The target was a mycothiol-dependent maleylpyruvate isomerase metal-binding domain-containing protein from Actinomycetes. Its site combined a largely hydrophobic helical face with neighbouring loops and strands bearing several arginines.

Target sequence: MREVVDHLVGMDLAVAAMIEGGPMPERGADRLGDDAVGAYRSSSALLQAAFSRPGVLERSYRGPLGRATGAERLQIRLYDLLAHGWDLAQATGIPARLPADVSEQSLAFAQVQLSTQSRTGRMAEPQPVEKTAPAIDRLAAFLGRPVSPQL

Starting 90-residue minibinder: NSEEKVRKVSEKLEELLDELIKEARPIVLNPNSGFSISDLFDDVMWPLYFKFMELVKEYGITEEELDELDKVLLKMSEILWENIERFASQ

Predicted complex (target, then binder):
């Protein structure tokens, strides 16, 4: 749980630094401190500010796996966040309450991205899932999570 | 020359990749770590990317030379993924 939040904070800071041209963010669990939720709110706000700068969504940014526009990188961040939201729901037994339309949009983007780019070095292979499953479950499966069949 | 700059940058990135793979191995082998393979991959590739950008500045790498170094980074991502999958399957 704490480790997943630390990963999410770290990714927000790394993407923000890439957009801003800043230095490598410091690694470590201490970046959460005693307030993991507060740490994530701060990192999320920094990333949102970076994406909100004029021209960022249209501009091409070099990253670890090549170039992508700011818009594409925002979508990649979104499906990573949704996948980790699903991971937390599985671990806790508390259902994720995400709008179906957000999950469908994110799945559609991921399907286009990963049909044109190698999954090697990006994402595990898609897993089986019922086509009638909730959108978030179909997204999780497409991103390599094992999804139990519905009842 | 151009080829020499690309070679030197590539060698330094390979050294860092080897170090990061060694650091990742005990985390992959620990079933209680809580990380997915993709999460661990991300946590290695981003430090490598930032080192790459430092070296680009240090060596004065041109846009033309960056095309070759992009291929180096992609190759390194494939090597990392293969190593993590191998560790996880042991």
């Amino acid at each position: 749980m704490r480790e997943v939040v630390d990963h999410l904070v770290g990714m927000d800071l790394a993407v923000a630094a890439m957009i801003e041209g800043g230095p490598m963010p410091e690694r470590g669990a201490d970046r959460l401190g005693d307030d993991a939720v507060g740490a994530y709110r701060s990192s999320s706000a920094l990333l949102q500010a970076a994406f909100s700068r004029p021209g960022v969504l249209e501009r091409s940014y070099r990253g670890p796996l090549g170039r992508a526009t700011g818009a594409e990188r925002l979508q990649i961040r979104l499906y990573d966040l949704l996948a980790h939201g699903w991971d937390l729901a599985q671990a806790t037994g508390i259902p994720a309450r995400l709008p179906a339309d957000v999950s469908e949009q994110s799945l559609a983007f991921a399907q286009v991205q990963l049909s044109t780019q190698s999954r090697t070095g990006r994402m595990a292979e898609p897993q089986p899932v019922e086509k009638t499953a909730p959108a978030i479950d179909r997204l999780a499966a497409f991103l390599g999570r094992p999804v139990s069949p519905q009842l | 020359n151009s080829e020499e700059k690309v070679r030197k940058v590539s060698e330094k990135l390979e050294e860092l990749l080897d170090e990061l793979i060694k650091e990742a191995r005990p985390i992959v082998l620990n079933p209680n770590s809580g990380f997915s393979i993709s999460d661990l991959f991300d946590d290695v590739m981003w430090p490598l990317y930032f080192k790459f950008m430092e070296l680009v500045k240090e060596y004065g790498i041109t846009e033309e030379e960056l095309d070759e170094l992009d291929k180096v980074l992609l190759k390194m991502s494939e090597i990392l993924w293969e190593n993590i999958e191998r560790f996880a399957s042991q």

The binder's second helix lay across target His7, Met11, Met18 and Pro64, while its third helix reached target Arg62 and the loop around Gly121. All structures and outcomes described here were predicted by a structural model and remain likely but unverified. Each mutant was built from, and compared with, the best design so far, called the incumbent.

## W46I

The W46I swap, in binder helix 2, came out behind the starting design in the prediction. Trp46 had spread its indole ring over target Met11, Ala14, Val15, Met18 and Pro64, and the mutant could not be placed reliably on the target. The smaller, branched isoleucine probably could not cover this broad hydrophobic patch. Trp46 was retained.

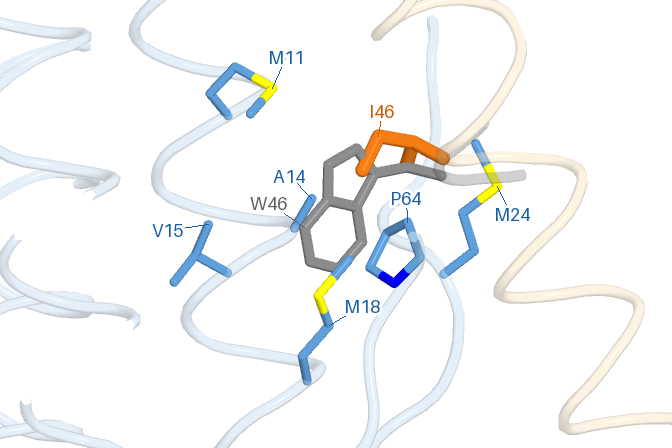
W46I is shown with the old side chain in gray, the new one in orange, and target Met11, Ala14, Val15, Met18, Met24 and Pro64 in blue. Each close-up shows one of several predicted models, with close polar atoms joined by dashes; only those that persist from model to model count as bonds in the text.

## I37N

Near the start of helix 2, I37N was computed to be favorable, and the mutant became the incumbent. Neither the hydrophobic isoleucine nor the polar asparagine made a persistent contact with the target, so the interface did not explain the gain.

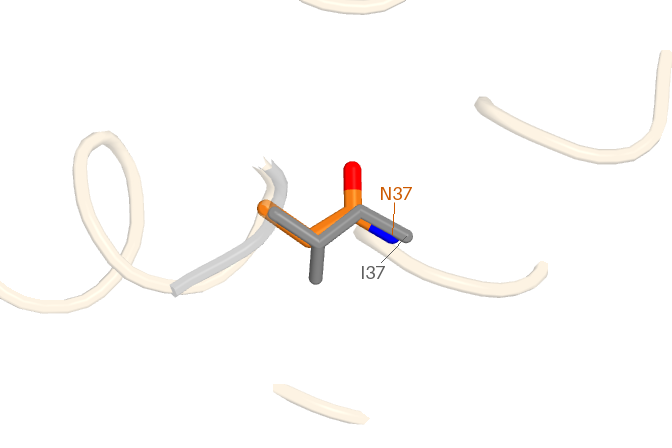
I37N is shown with no target residue close enough to draw.

## S38N and L74R

Pairing S38N in helix 2 with L74R in helix 3 was expected to hurt, and both swaps were dropped. Asn38 kept the serine's hydrogen bond to the backbone of target Arg122 and added contact with target Met123. Arg74 exchanged leucine's packing against target Leu65 for a hydrogen bond to its backbone, and brought a positive charge near target Arg122. Repulsion and lost packing were plausible causes, although neither swap was tested alone.

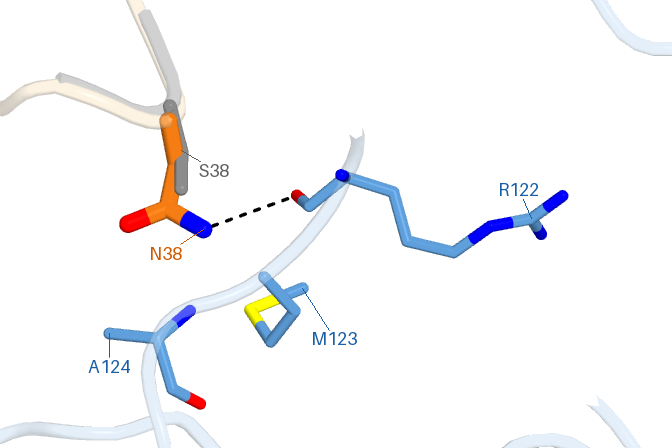
S38N is shown beside target Arg122, Met123 and Ala124.

## L20Y and F35V

A mutant with L20Y in helix 1 and F35V in the following loop came out ahead in the prediction and replaced the incumbent. Tyr20 rested against target Arg27, which leucine had only grazed. The smaller Val35 kept contact with target Glu3 but lost target His7, against which binder Asp43 now packed. Binder Tyr49 also lost some of its contacts. Aromatic rings often pack well against arginine, but the gain could not be assigned to either swap.

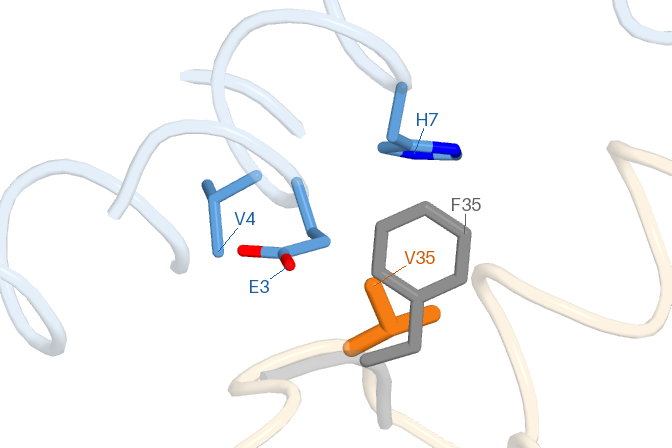
F35V is shown near target Glu3, Val4 and His7.

## Y20L and D43E

The reversal Y20L, combined with D43E in helix 2, was expected to help, and both swaps were carried forward. Leu20 again only brushed target Arg27. Glu43 preserved the hydrogen bond and packing with target His7, gave up a backbone hydrogen bond to target Arg27, and formed a salt bridge with target Arg31. Binder Tyr49 recovered its contacts with target Met18 and the Arg62 backbone. Glutamate's longer reach may have contributed, though its effect was not isolated.

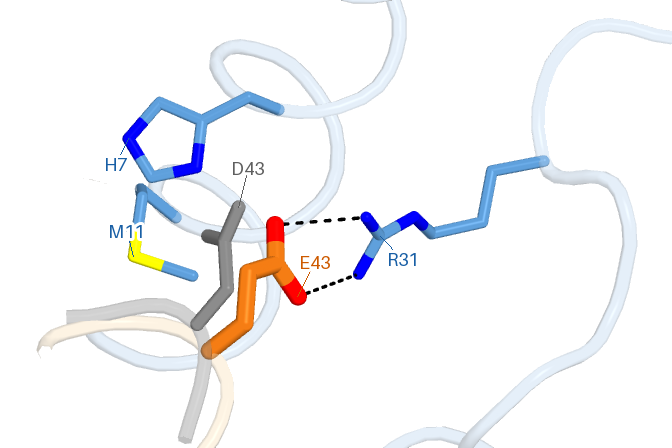
D43E is shown with target His7, Met11 and Arg31.

## N30D

The N30D swap, in the loop after helix 1, left the prediction essentially unchanged and was not kept. Neither side chain engaged the target consistently, so the added negative charge presumably had no partner to attract or repel.

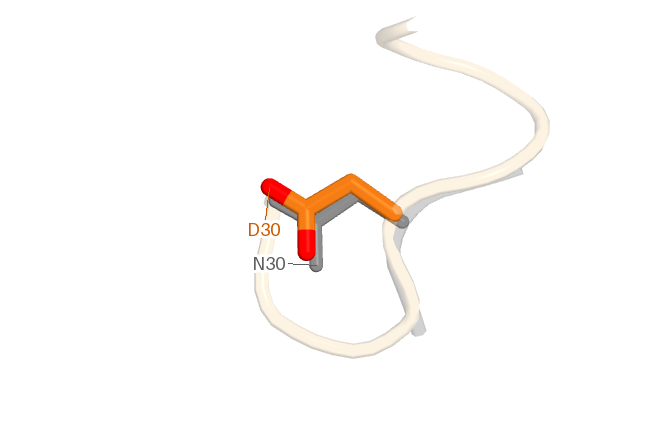
N30D is shown without target residues, none being close enough.

## F52M and W81G

Together, F52M in helix 2 and W81G in helix 3 were computed to be favorable, giving a new incumbent. Phe52 had leaned on target Arg62, and Trp81 on target Thr120 and Gly121, whereas their replacements scarcely reached these residues. Elsewhere, binder Ile84 came to rest on target Gly121, binder Ser38 formed a backbone-to-backbone hydrogen bond with target Arg122, and binder Phe50 met target Pro23. Removing the bulky indole may have let the target loop settle closer, but a contribution from Met52 could not be excluded.

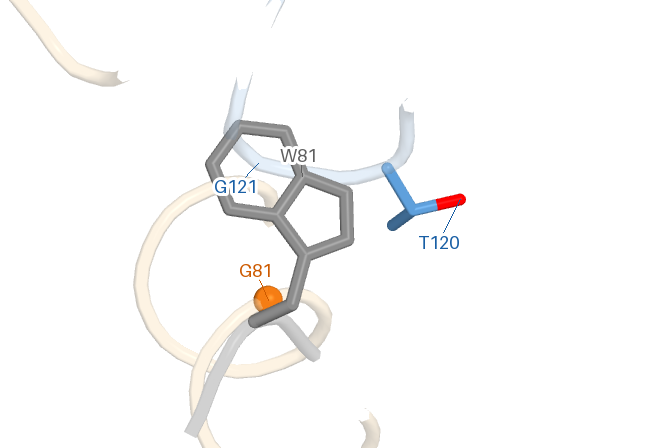
W81G is shown opposite target Thr120 and Gly121.

## Y49L and E82K

With Y49L in helix 2 and E82K in helix 3, the mutant fell far behind in the prediction and was discarded. No dependable arrangement of the complex emerged. Tyr49 had packed against target Met18, Arg62, Gly63 and Pro64 and hydrogen-bonded to the Arg62 backbone, while Glu82 had only skimmed target Thr120. Loss of the tyrosine's ring and hydroxyl was therefore the likelier cause, although the charge reversal could also have mattered.

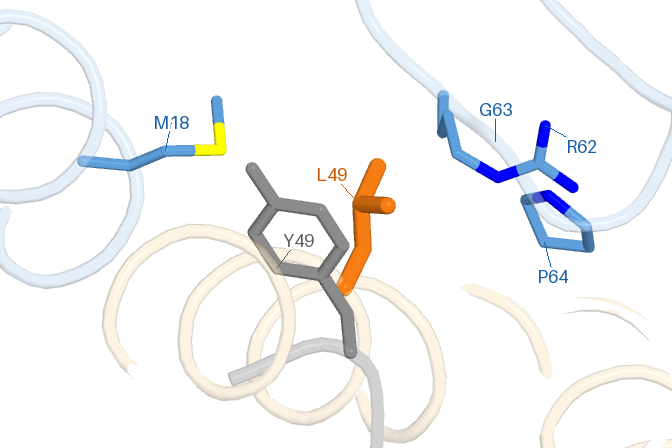
Y49L is shown among target Met18, Arg62, Gly63 and Pro64.

## M52Q

In helix 2, M52Q was computed to be about neutral, so Met52 stayed. Methionine's marginal contact with target Arg62 disappeared with the polar glutamine, as did the contact between binder Phe50 and target Pro23. Neither contact appeared to carry much weight.

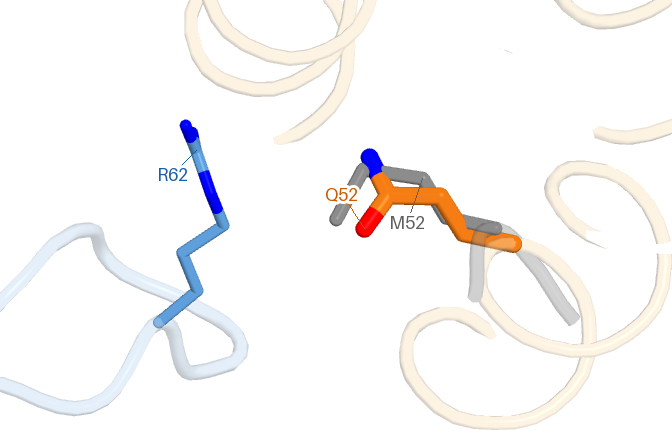
M52Q is shown next to target Arg62.

## S33E

The loop swap S33E finished level with the incumbent in the prediction and was set aside. Ser33 had made glancing contact with target Glu3, and Glu33 lay just as loosely by target Met1 and Val4. Binder Asn32 and Val35 picked up contacts at this end of the target, while binder Asp42 lost its packing against target His7. These shifts may have been minor or have offset one another.

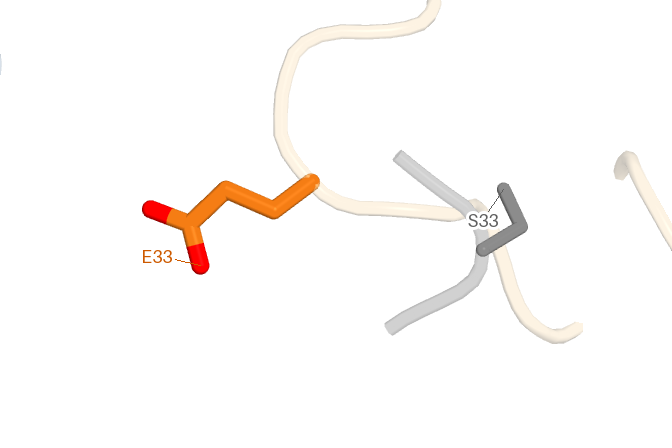
S33E is shown with the old binder laid onto the new pose and no target residue near enough to draw.

## D39E and L66Q

Combining D39E in helix 2 with L66Q in helix 3 was expected neither to help nor to hurt, and the incumbent stood. Glu39 kept a hydrogen bond to target His84 and no longer lay close to the like charge of target Asp80, but it lost the hydrogen bond to target His7. Gln66 maintained leucine's packing against target Arg62 and added hydrogen bonds to it. Such bonds compete with water, which may explain why they brought no net benefit.

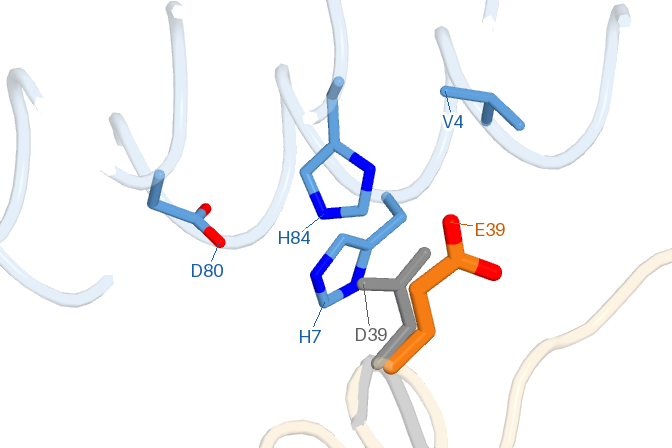
D39E is shown with target Val4, His7, Asp80 and His84.

## F41I and I84Y

The mutant carrying F41I in helix 2 and I84Y in helix 3 was computed to be unfavorable and was not adopted. Ile41 still touched target Arg122 but lacked phenylalanine's contact with target Leu65. Tyr84 did not hold the isoleucine's contact with target Gly121. The backbone hydrogen bond between binder Ser38 and target Arg122 also vanished, and binder Met45 and Glu85 parted from target Pro64 and Thr120, respectively. Either swap could have disturbed the fit against these loops.

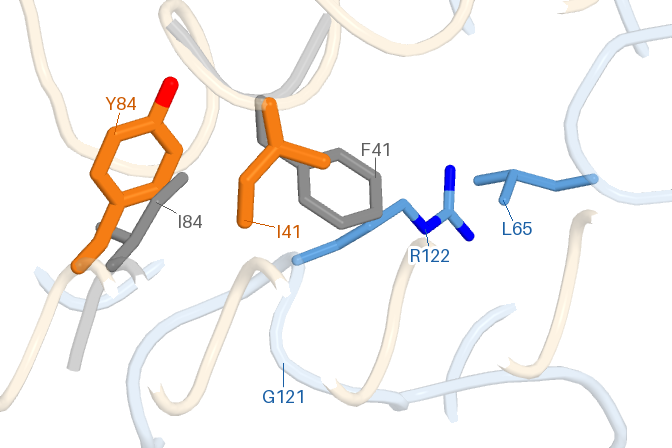
F41I and I84Y are shown with target Leu65, Gly121 and Arg122.

## E43D and D70E

The reversal E43D, together with D70E in helix 3, made no appreciable difference to the prediction, and neither swap was kept. Asp43 lost the salt bridge to target Arg31 and the hydrogen bond to target His7. Glu70 preserved aspartate's packing and salt bridge with target Arg62, and binder Asp67 gained a salt bridge to target Arg67. Binder Asp42 also no longer sat near the like charge of target Asp80. Either these changes compensated, or the Glu43 contacts mattered only modestly.

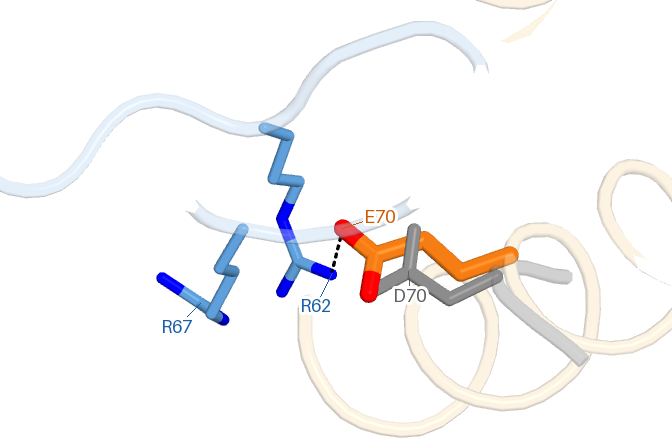
D70E is shown beside target Arg62 and Arg67.

## I84N

The single swap I84N, late in helix 3, was computed to be strongly unfavorable and was rejected. Ile84 had lain against target Gly121, whereas asparagine found no lasting contact. Binder Asp42, Met45 and Glu85 also lost packing against target His7, Pro64 and Thr120, respectively. Glycine leaves its backbone open to close approach, and a nonpolar side chain resting there may have steadied the wider interface.

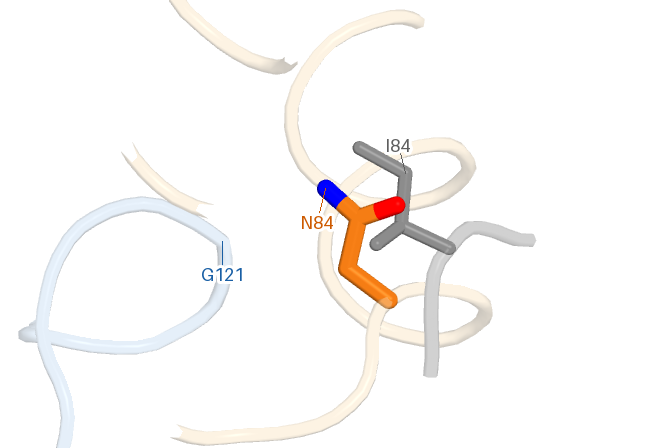
I84N is shown near target Gly121.

## I84W

At the same position, I84W came out behind in the prediction, leaving Ile84 in place. Tryptophan did reach target Gly121, but binder Met45 again lost contact with target Pro64. Read alongside the asparagine and tyrosine mutants, this suggested that the position needed a compact shape as well as nonpolar character.

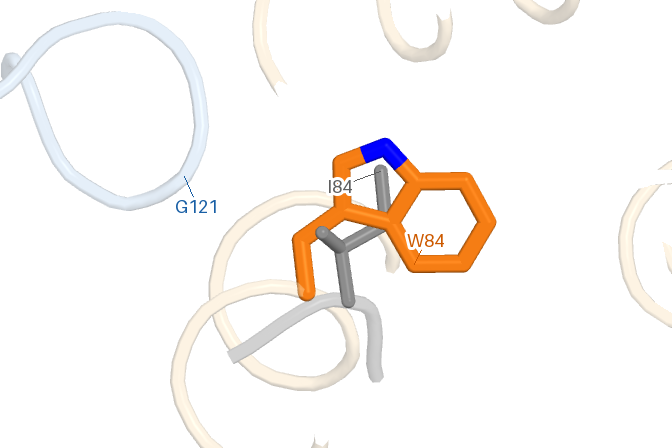
I84W is shown against target Gly121.

## Overall result and preferences of the site

The best design was the incumbent established by F52M and W81G, which also carried F35V, I37N and D43E. It came out far ahead of the starting design in the prediction, with a confidently modelled interface.

Final sequence: NSEEKVRKVSEKLEELLDELIKEARPIVLNPNSGVSNSDLFDEVMWPLYFKMMELVKEYGITEEELDELDKVLLKMSEILGENIERFASQ

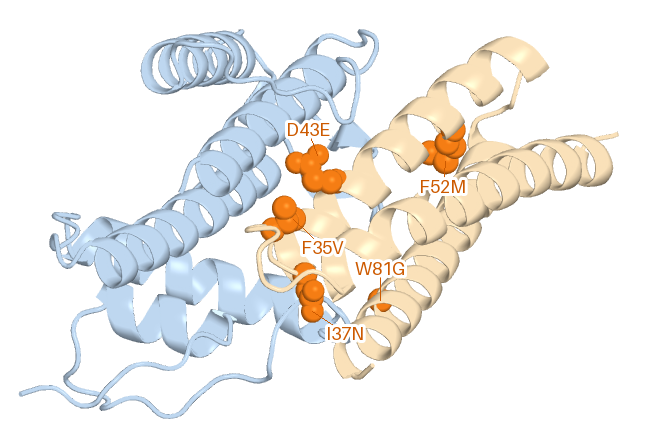
The whole final complex is shown with the target in pale blue, the binder in pale orange, and side chains that differ from the start as orange spheres.

The predictions favored large aromatics at the centre of binder helix 2: Trp46 on the hydrophobic patch around target Met11 and Met18, and probably Tyr49 along target Arg62 to Pro64. Opposite target Gly121, they favored the compact, nonpolar Ile84. Paired swaps gave more tentative support to a small residue at binder position 81, hydrophobic Phe41 and Leu74 against target Leu65, and Glu43 between target His7 and Arg31. Acidic binder residues also met target Arg27, Arg62 and Arg67, although the need for those charges was not tested.

The predictions disfavored smaller aliphatic replacements for the central aromatics, a polar or bulky side chain at binder position 84, and possibly a positive charge near target Arg122.